# Mutating a minibinder against ribosomal protein eL31

The target was eL31, a protein of the large ribosomal subunit, from the fish group Percomorphaceae.

Target sequence: MAPTKKGEKKKGRSAINEVVTREYTINVHKRIHGVGFKKRAPRAIKEIRKFAVKEMGTPDVRIDTRLNKAVWSKGVRNVPYRIRVRLSRKRNEDEDSPNKLYTLVTYVPVTTCKGLQTVNVDEN

The starting design was a helical minibinder of 82 residues: PSFEEVAFMLFYRIISVSFRLEDGEESPEALKEILREAVRDFIRDARGFSRQEVIELLELFAESFDEPEIIEVLNEAVAELQ

This is the structural model for those sequences.
């Protein structure tokens, strides 16, 4: 019995209440076009946050320190053109939170973003 | 720890405050106090480095963010160090 392609069947949109993980390449350069050099790194991080809200549908977005460092790594002016990220929608452990889900954005270190497409990641 | 690592920790905490100000669910005054604590921690952790480097970093961050609450706290710290 040959193994099935179950991972490929998980490419559909998830319901907002589901835990899901996807990898994306974000065109940071396009999103910070026209921004003054000194303000690029903070703006890039805010644009990544907005991207995650749009893609995952959760208002609660948390940027991992490694991603923040990758954006800032060459100072506030030298933001990467493209960055590979992993967006993970997870259950919020704070039972008093109005949002039951949040999105964690983590850095995916790659040698190049060229040719990389949006994919579902089966974390479990 | 290198100066870049100490500086990054402050940058990260400023970003957190920036997000919380934008969210609008917390008092700006309370968030400014959180930022003052972050700046105090940075100055303490940076005591082994040039005072001029510390001032220049704080000035750079004050130019890098748009929120008046953030700019005000960073400028307070610069004035205290001069």
């Amino acid at each position: 019995m040959a193994p099935t392609k179950k991972g490929e069947k998980k490419k559909g949109r998830s319901a907002i209440n589901e835990v899901v993980t996807r990898e994306y390449t974000i065109n940071v350069h396009k999103r910070i076009h026209g921004v003054g050099f000194k303000k690029r790194a903070p703006r890039a991080i805010k644009e990544i946050r907005k991207f995650a809200v749009k893609e995952m549908g959760t208002p609660d977005v948390r940027i991992d320190t490694r991603l923040n460092k990758a954006v800032w790594s060459k100072g506030v002016r030298n933001v990467p053109y493209r960055i590979r990220v992993r967006l993970s929608r997870k259950r919020n452990e704070d039972e008093d939170s109005p949002n039951k889900l949040y999105t964690l954005v983590t850095y995916v270190p790659v040698t190049t973003c060229k040719g990389l497409q949006t994919v579902n990641v089966d974390e479990n | 720890p290198s100066f870049e690592e100490v500086a990054f920790m402050l940058f990260y905490r400023i970003i957190s405050v920036s997000f919380r100000l934008e969210d609008g669910e917390e008092s700006p005054e309370a968030l400014k106090e959180i930022l003052r604590e972050a700046v105090r921690d940075f100055i303490r952790d940076a005591r082994g480095f040039s005072r001029q480097e510390v001032i220049e970093l704080l000035e750079l961050f004050a130019e890098s963010f748009d929120e008046p609450e953030i700019i005000e706290v960073l400028n307070e710290a610069v004035a205290e160090l001069q």

The site on the target comprised a helical stretch from K38 to R49, the strand residue I63, a second helical stretch from T65 to S73, and the loop from K74 to R77. A41, P42, I45, I63, W72 and V76 offered nonpolar surface among basic residues such as K38, K39, K46 and R49. The binder met this site with helix 1, helix 3 and the loop after helix 3.

All structures and effects on binding described here came from a computational model, and none was measured. Each variant was built on the running best, initially the starting design, and compared with it.

## Helix 3 and the adjoining loop

The first variant combined F61→Y in helix 3 with F65→I in the loop. Binder F61 had rested against target W72, and binder F65 against target P42. The pair was strongly disfavored by the calculation. The model could not place the binder reliably, so there were no new contacts to interpret. Either the added hydroxyl or the loss of a flat ring against proline could have been responsible.

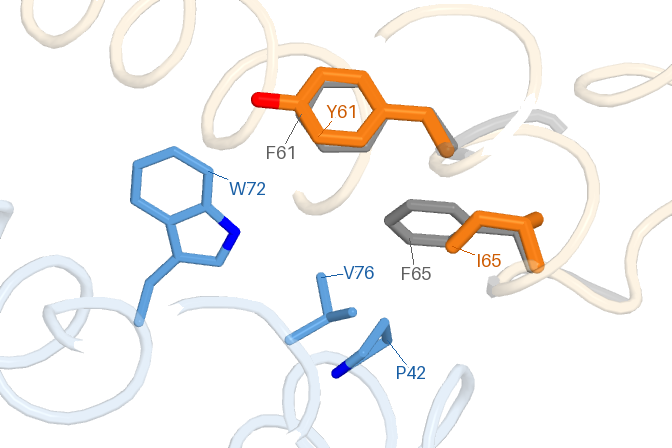
F61→Y and F65→I laid onto the earlier design's pose near target P42, W72 and V76, with old side chains in gray, new ones in orange and target residues in blue. Only one of the repeated predictions is pictured each time, with dashes for its possible hydrogen bonds; the text goes by what most predictions agree on, which may be fewer bonds.

E63→Q and S64→V changed the end of helix 3, where E63 had formed a salt bridge with target K38 and S64 had hydrogen-bonded to that lysine's backbone. Together they were predicted to destabilize the complex severely. No dependable binding arrangement emerged. Glutamine lacks the charge and valine the hydroxyl, so the variant probably gave up both ways of holding the lysine.

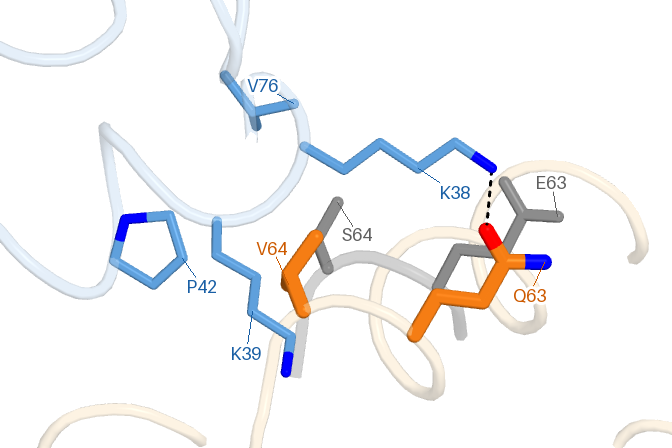
E63→Q and S64→V, shown with target K38, K39, P42 and V76.

## The aromatic face of helix 1

F19→L replaced a helix 1 ring that lay across target I45, K46, R49 and I63. By the model, this variant was much less likely to bind. Of those partners the leucine kept only R49, and binder F11 also lost its contact with target I45. In this design, the smaller side chain seemed to leave the surface around I45 poorly covered.

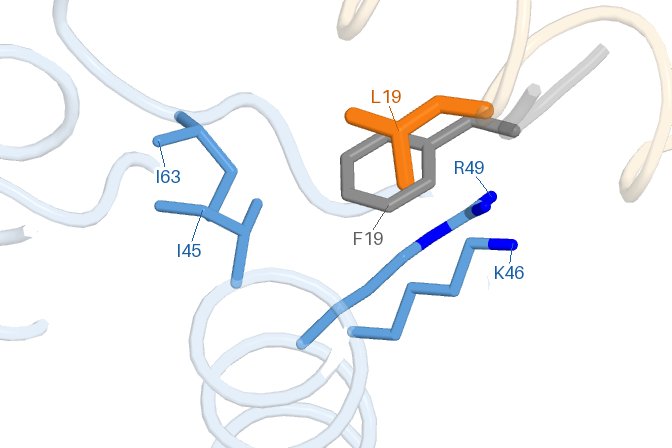
F19→L beside target I45, K46, R49 and I63.

Next came F11→V with Y12→F, in the middle of helix 1. Binder F11 had reached target A41, P42, I45, N68 and W72, while Y12 had lain against target T65 and N68. The combination was predicted to be harmful. Valine retained only W72, and the new phenylalanine merely grazed target I63 and N68. Target P42 lost contact with binder I15 and gained contact with binder S64. Removing a ring that spanned both target helices was a plausible cause, although the two mutations were not separated.

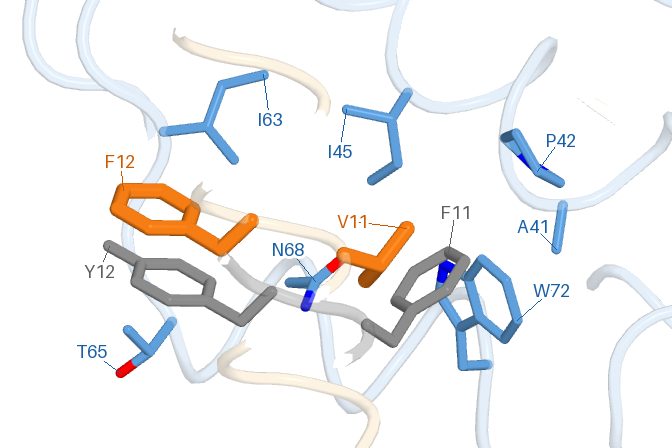
F11→V and Y12→F among target A41, P42, I45, I63, T65, N68 and W72.

F19→I put a different aliphatic residue in place of the ring that met target I45, K46, R49 and I63. The calculation disfavored it heavily and left the binder's position uncertain. Isoleucine branches close to the backbone and probably could not match the reach of phenylalanine, despite being hydrophobic.

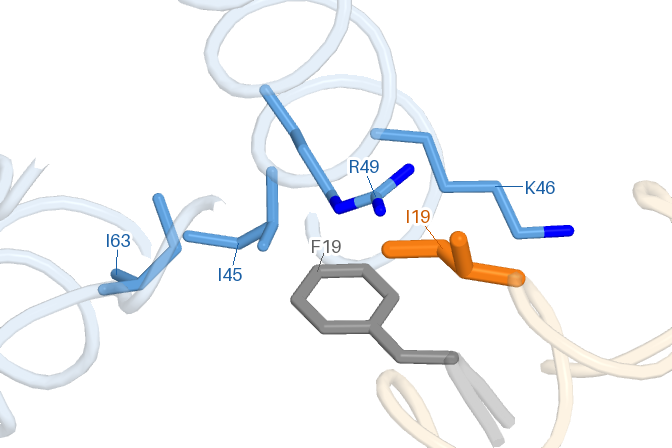
F19→I with target I45, K46, R49 and I63.

## The edges of the interface

E5→L removed a charge near the start of helix 1, where the glutamate had only brushed target K69. A large destabilization of the complex was predicted. The binder shifted on the target, and the leucine found no consistent partner. Longer-range attraction to the basic target may have mattered, but the faint original contact did not explain so large an effect.

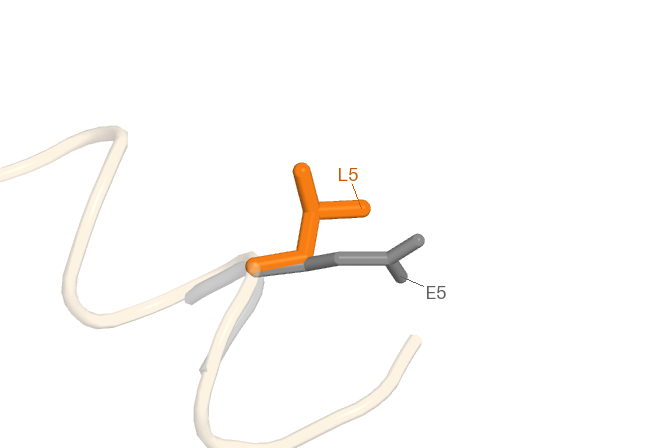
E5→L, with the old binder laid onto the new pose and no target residue close enough to be drawn.

In the binder's loop, E67→D shortened the side chain that formed a salt bridge with target K46. This mutation was predicted to be very harmful, and the model settled on no trustworthy placement. Aspartate keeps the charge but is one methylene shorter, which suggested that the position of the carboxylate, or the residue's effect on loop shape, mattered.

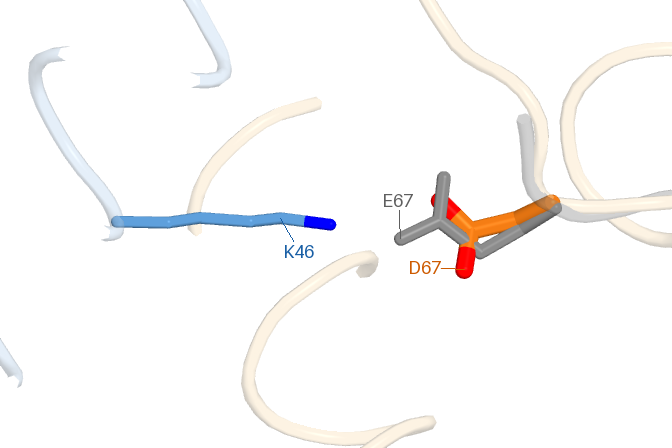
E67→D laid onto the earlier design's pose, next to target K46.

E4→R in helix 1 was paired with L57→Q in helix 3. Binder E4 had made only glancing contact with target W72, and L57 had no persistent contact with the target. The calculation favored this variant, and it became the running best with both mutations carried forward. The arginine lay against W72 and hydrogen-bonded to the backbone of target S73, while binder Q57 still had no regular partner. Arginine can both cover an aromatic ring and donate to a carbonyl, making it the likelier contributor, though neither mutation was tested alone.

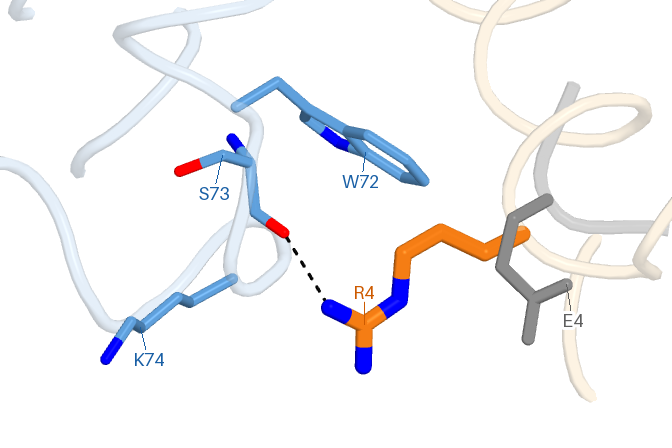
E4→R near target W72, S73 and K74.

## Around target P42 and I45

I15→M altered the helix 1 residue that sat against target P42 and I45. It was predicted to stabilize the complex and was kept in the running best. Methionine touched the same residues, and binder D66 now packed against target K39, as it had in the starting design. A flexible, unbranched side chain may have fitted this surface more comfortably, but its unchanged partners offered no firm explanation.

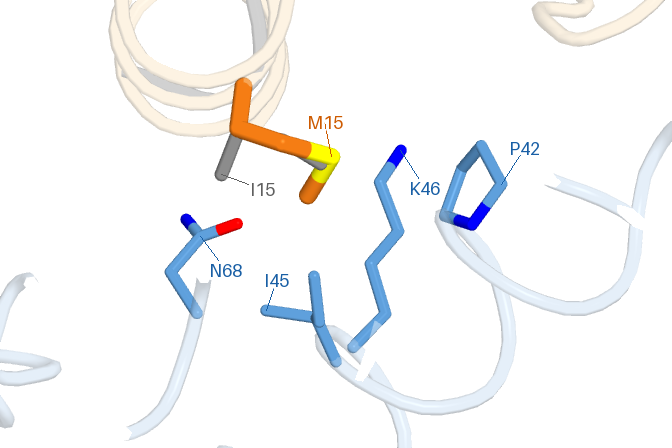
I15→M with target P42, I45, K46 and N68.

F19→L was then made in the binder carrying R4, M15 and Q57, where the ring touched target I45, K46 and R49. Here it was predicted to be essentially harmless, though without benefit, and F19 stayed. The leucine contacted R49 and hydrogen-bonded to it through its own backbone, while binder M15 extended to target K46. Methionine may have made up for some of the lost coverage, which would explain why the same mutation had fared so much worse in the starting design.

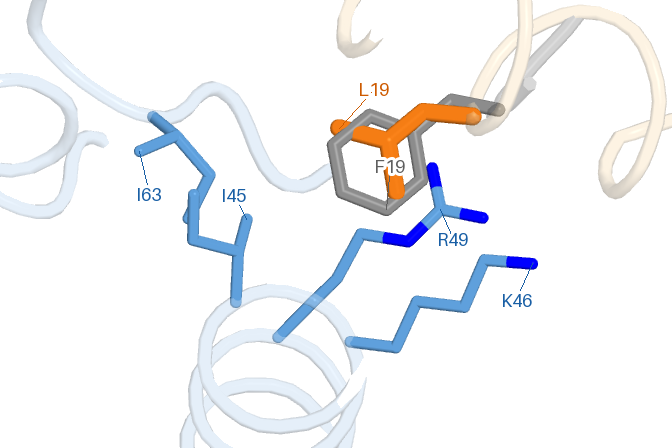
F19→L, shown with target I45, K46, R49 and I63.

F65→L exchanged the loop ring on target P42 for an aliphatic side chain. The model rated this variant less likely to bind. Leucine still touched P42, and binder M15 again reached target K46, so no lost partner accounted for the result. Aromatic faces often pair well with proline rings, and leucine probably made a poorer version of the contact.

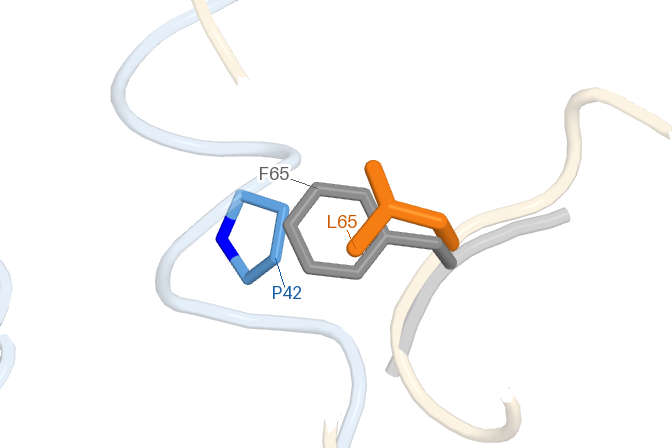
F65→L against target P42.

## Along the two target helices

Y12→S in helix 1 came with E56→D in helix 3. Binder Y12 had leaned on target T65 and N68, whereas E56 had no lasting target contact. The calculation showed no clear preference, and neither mutation was kept. Serine hydrogen-bonded to target N68, binder F11 lost its contact with that asparagine, and binder D56 remained unengaged. A polar interaction may have offset the lost packing.

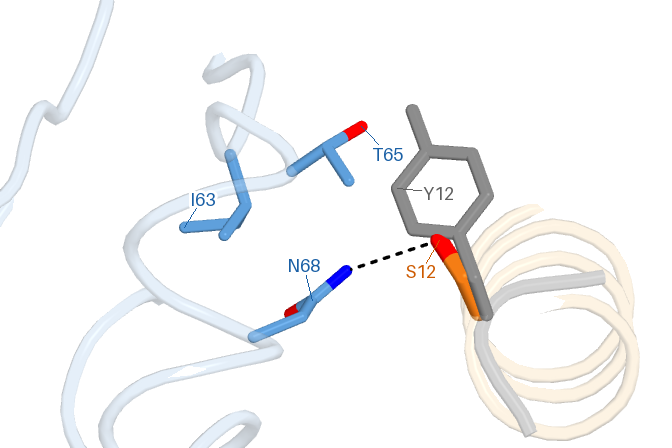
Y12→S near target I63, T65 and N68.

Another variant joined R4→L to E67→Q. In the running best, R4 lay on target W72 and E67 formed its salt bridge with target K46. By the model, the variant was about equally likely to bind, and it was not adopted. Leucine maintained the W72 contact, glutamine scarcely reached K46, and binder M15 gained contact with that lysine. Neither charge appeared indispensable here, although opposing effects could have canceled. Glutamine preserves the length of glutamate, unlike the aspartate tried earlier, but the backgrounds also differed.

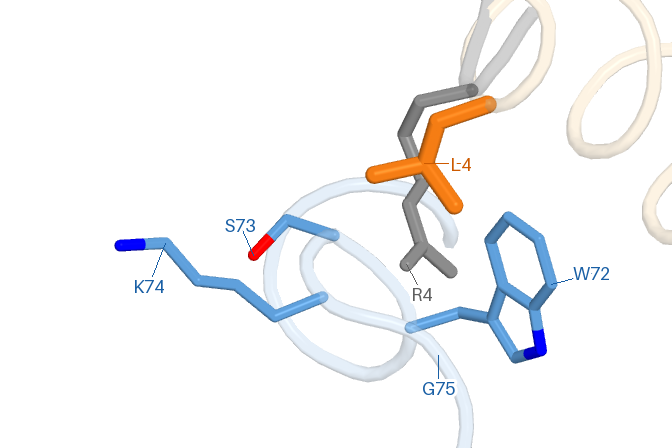
R4→L beside target W72, S73, K74 and G75.

F19→Q placed an amide where the binder's ring covered target I45, K46 and R49. The predicted harm was large. Glutamine lay against R49 and hydrogen-bonded to it, but lost the other partners. Binder D23 also lost its salt bridge to target R49, while binder E22 gained one to target K46. Since leucine had been tolerated in this same background, the position seemed to need nonpolar character more than a hydrogen bond.

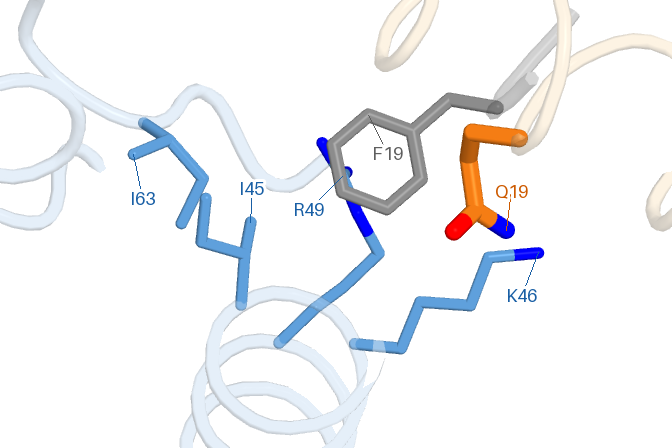
F19→Q among target I45, K46, R49 and I63.

L60→Y and S64→T enlarged two residues in helix 3. L60 had touched target K38 and V76, and S64 had hydrogen-bonded to the K38 backbone while also touching V76. The pair was predicted to destabilize the complex greatly. Tyrosine kept only V76, and threonine met target P42 without the hydrogen bond. Packing was also lost between binder A7 and target W72, and between binder E63 and target K38. Extra bulk at either position may have kept the helix from seating closely.

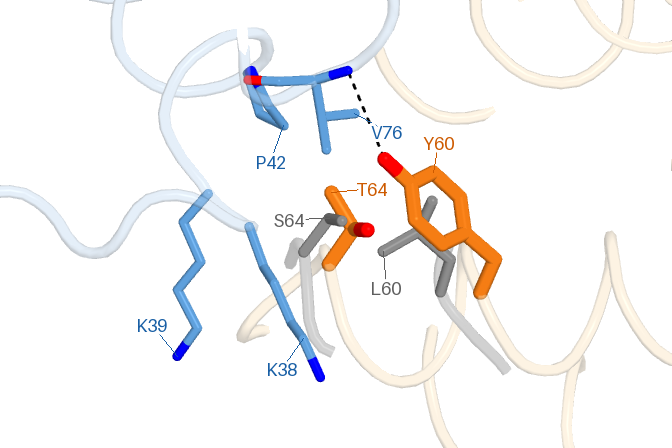
L60→Y and S64→T with target K38, K39, P42 and V76.

S18→Y and F19→Y introduced adjacent tyrosines into helix 1. Binder S18 had hydrogen-bonded to target K46, beside the contacts of F19 with target I45, K46 and R49. This variant was far less likely to bind according to the model, which gave no reliable complex. A large ring in place of serine could have crowded K46, or the hydroxyl at binder position 19 could have suited the nonpolar surface poorly.

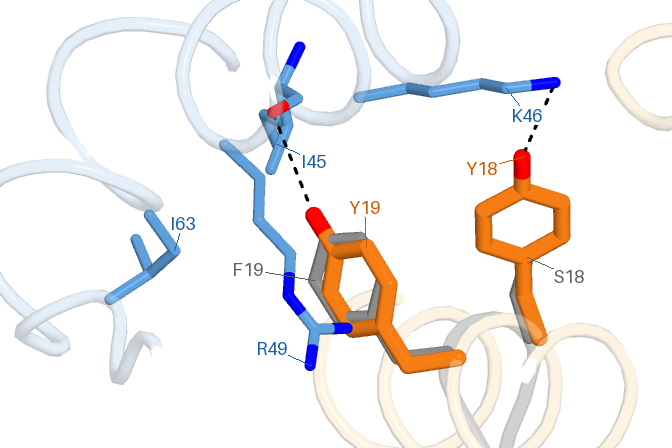
S18→Y and F19→Y near target I45, K46, R49 and I63.

## Facing target W72, V76 and K39

F61→Y, now on its own, added a hydroxyl to the helix 3 ring that touched target W72. It was predicted to be helpful and joined the running best. The tyrosine contacted target V76 instead, and binder D66 stopped packing against target K39 while keeping their salt bridge. The ring may have found a better seat, though no hydrogen bond to the target explained the gain. The result cast suspicion on F65→I in the first variant, with the caveat that the binder had since changed elsewhere.

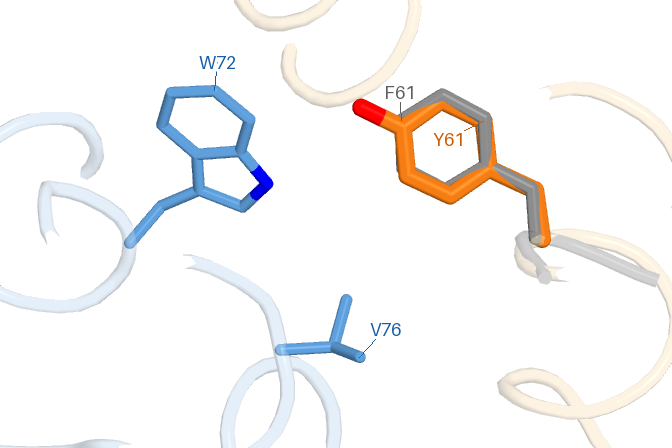
F61→Y beside target W72 and V76.

D66→N neutralized the binder loop residue that formed a salt bridge with target K39. It was strongly disfavored by the calculation, and the binder could no longer be positioned with confidence. Asparagine is close to aspartate in size and shape, so the missing charge was the likeliest cause.

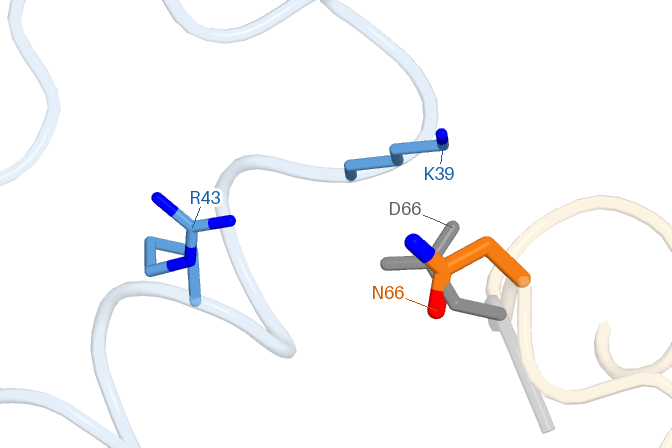
D66→N with target K39 and R43.

## The whole interface

The overall best design carried E4→R, I15→M, L57→Q and F61→Y. It was strongly favored over the starting design by the calculation, and its interface was predicted with confidence.

Final sequence: PSFREVAFMLFYRIMSVSFRLEDGEESPEALKEILREAVRDFIRDARGFSRQEVIEQLELYAESFDEPEIIEVLNEAVAELQ

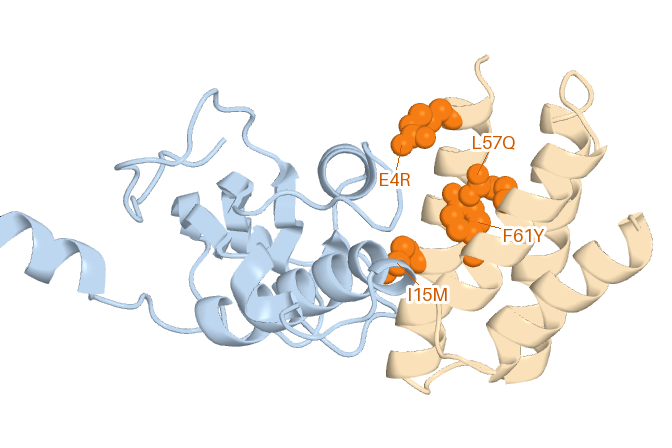
The whole final complex, with the target in pale blue, the binder in pale orange and the side chains that differ from the start as orange spheres.

The predictions favored a broad nonpolar face on binder helix 1, with F8 and F11 against target W72, F11 and M15 over target P42 and I45, and F19 reaching target I45 and I63. Methionine was preferred to isoleucine at binder position 15. Phenylalanine was the most dependable choice at 19, where leucine was tolerated in only one background. Binder position 4 accepted arginine or leucine against target W72, and position 12 accepted serine, all in paired mutations.

On helix 3 and its loop, the model favored tyrosine at 61 beside target V76 and an aromatic ring at 65 on target P42, with L60 and a small S64 retained near target K38. Polar binder residues met the surrounding positive charges: E63 paired with target K38, D66 with K39, S18 and E67 with K46, and E22 and D23 with R49.

In the binder, the predictions argued against neutralizing D66, shortening E67, replacing E5 or F65 with leucine, and putting isoleucine or glutamine at 19. With less certainty, because the mutations came in pairs, they also argued against shrinking F11, neutralizing E63 and enlarging S18, L60 or S64.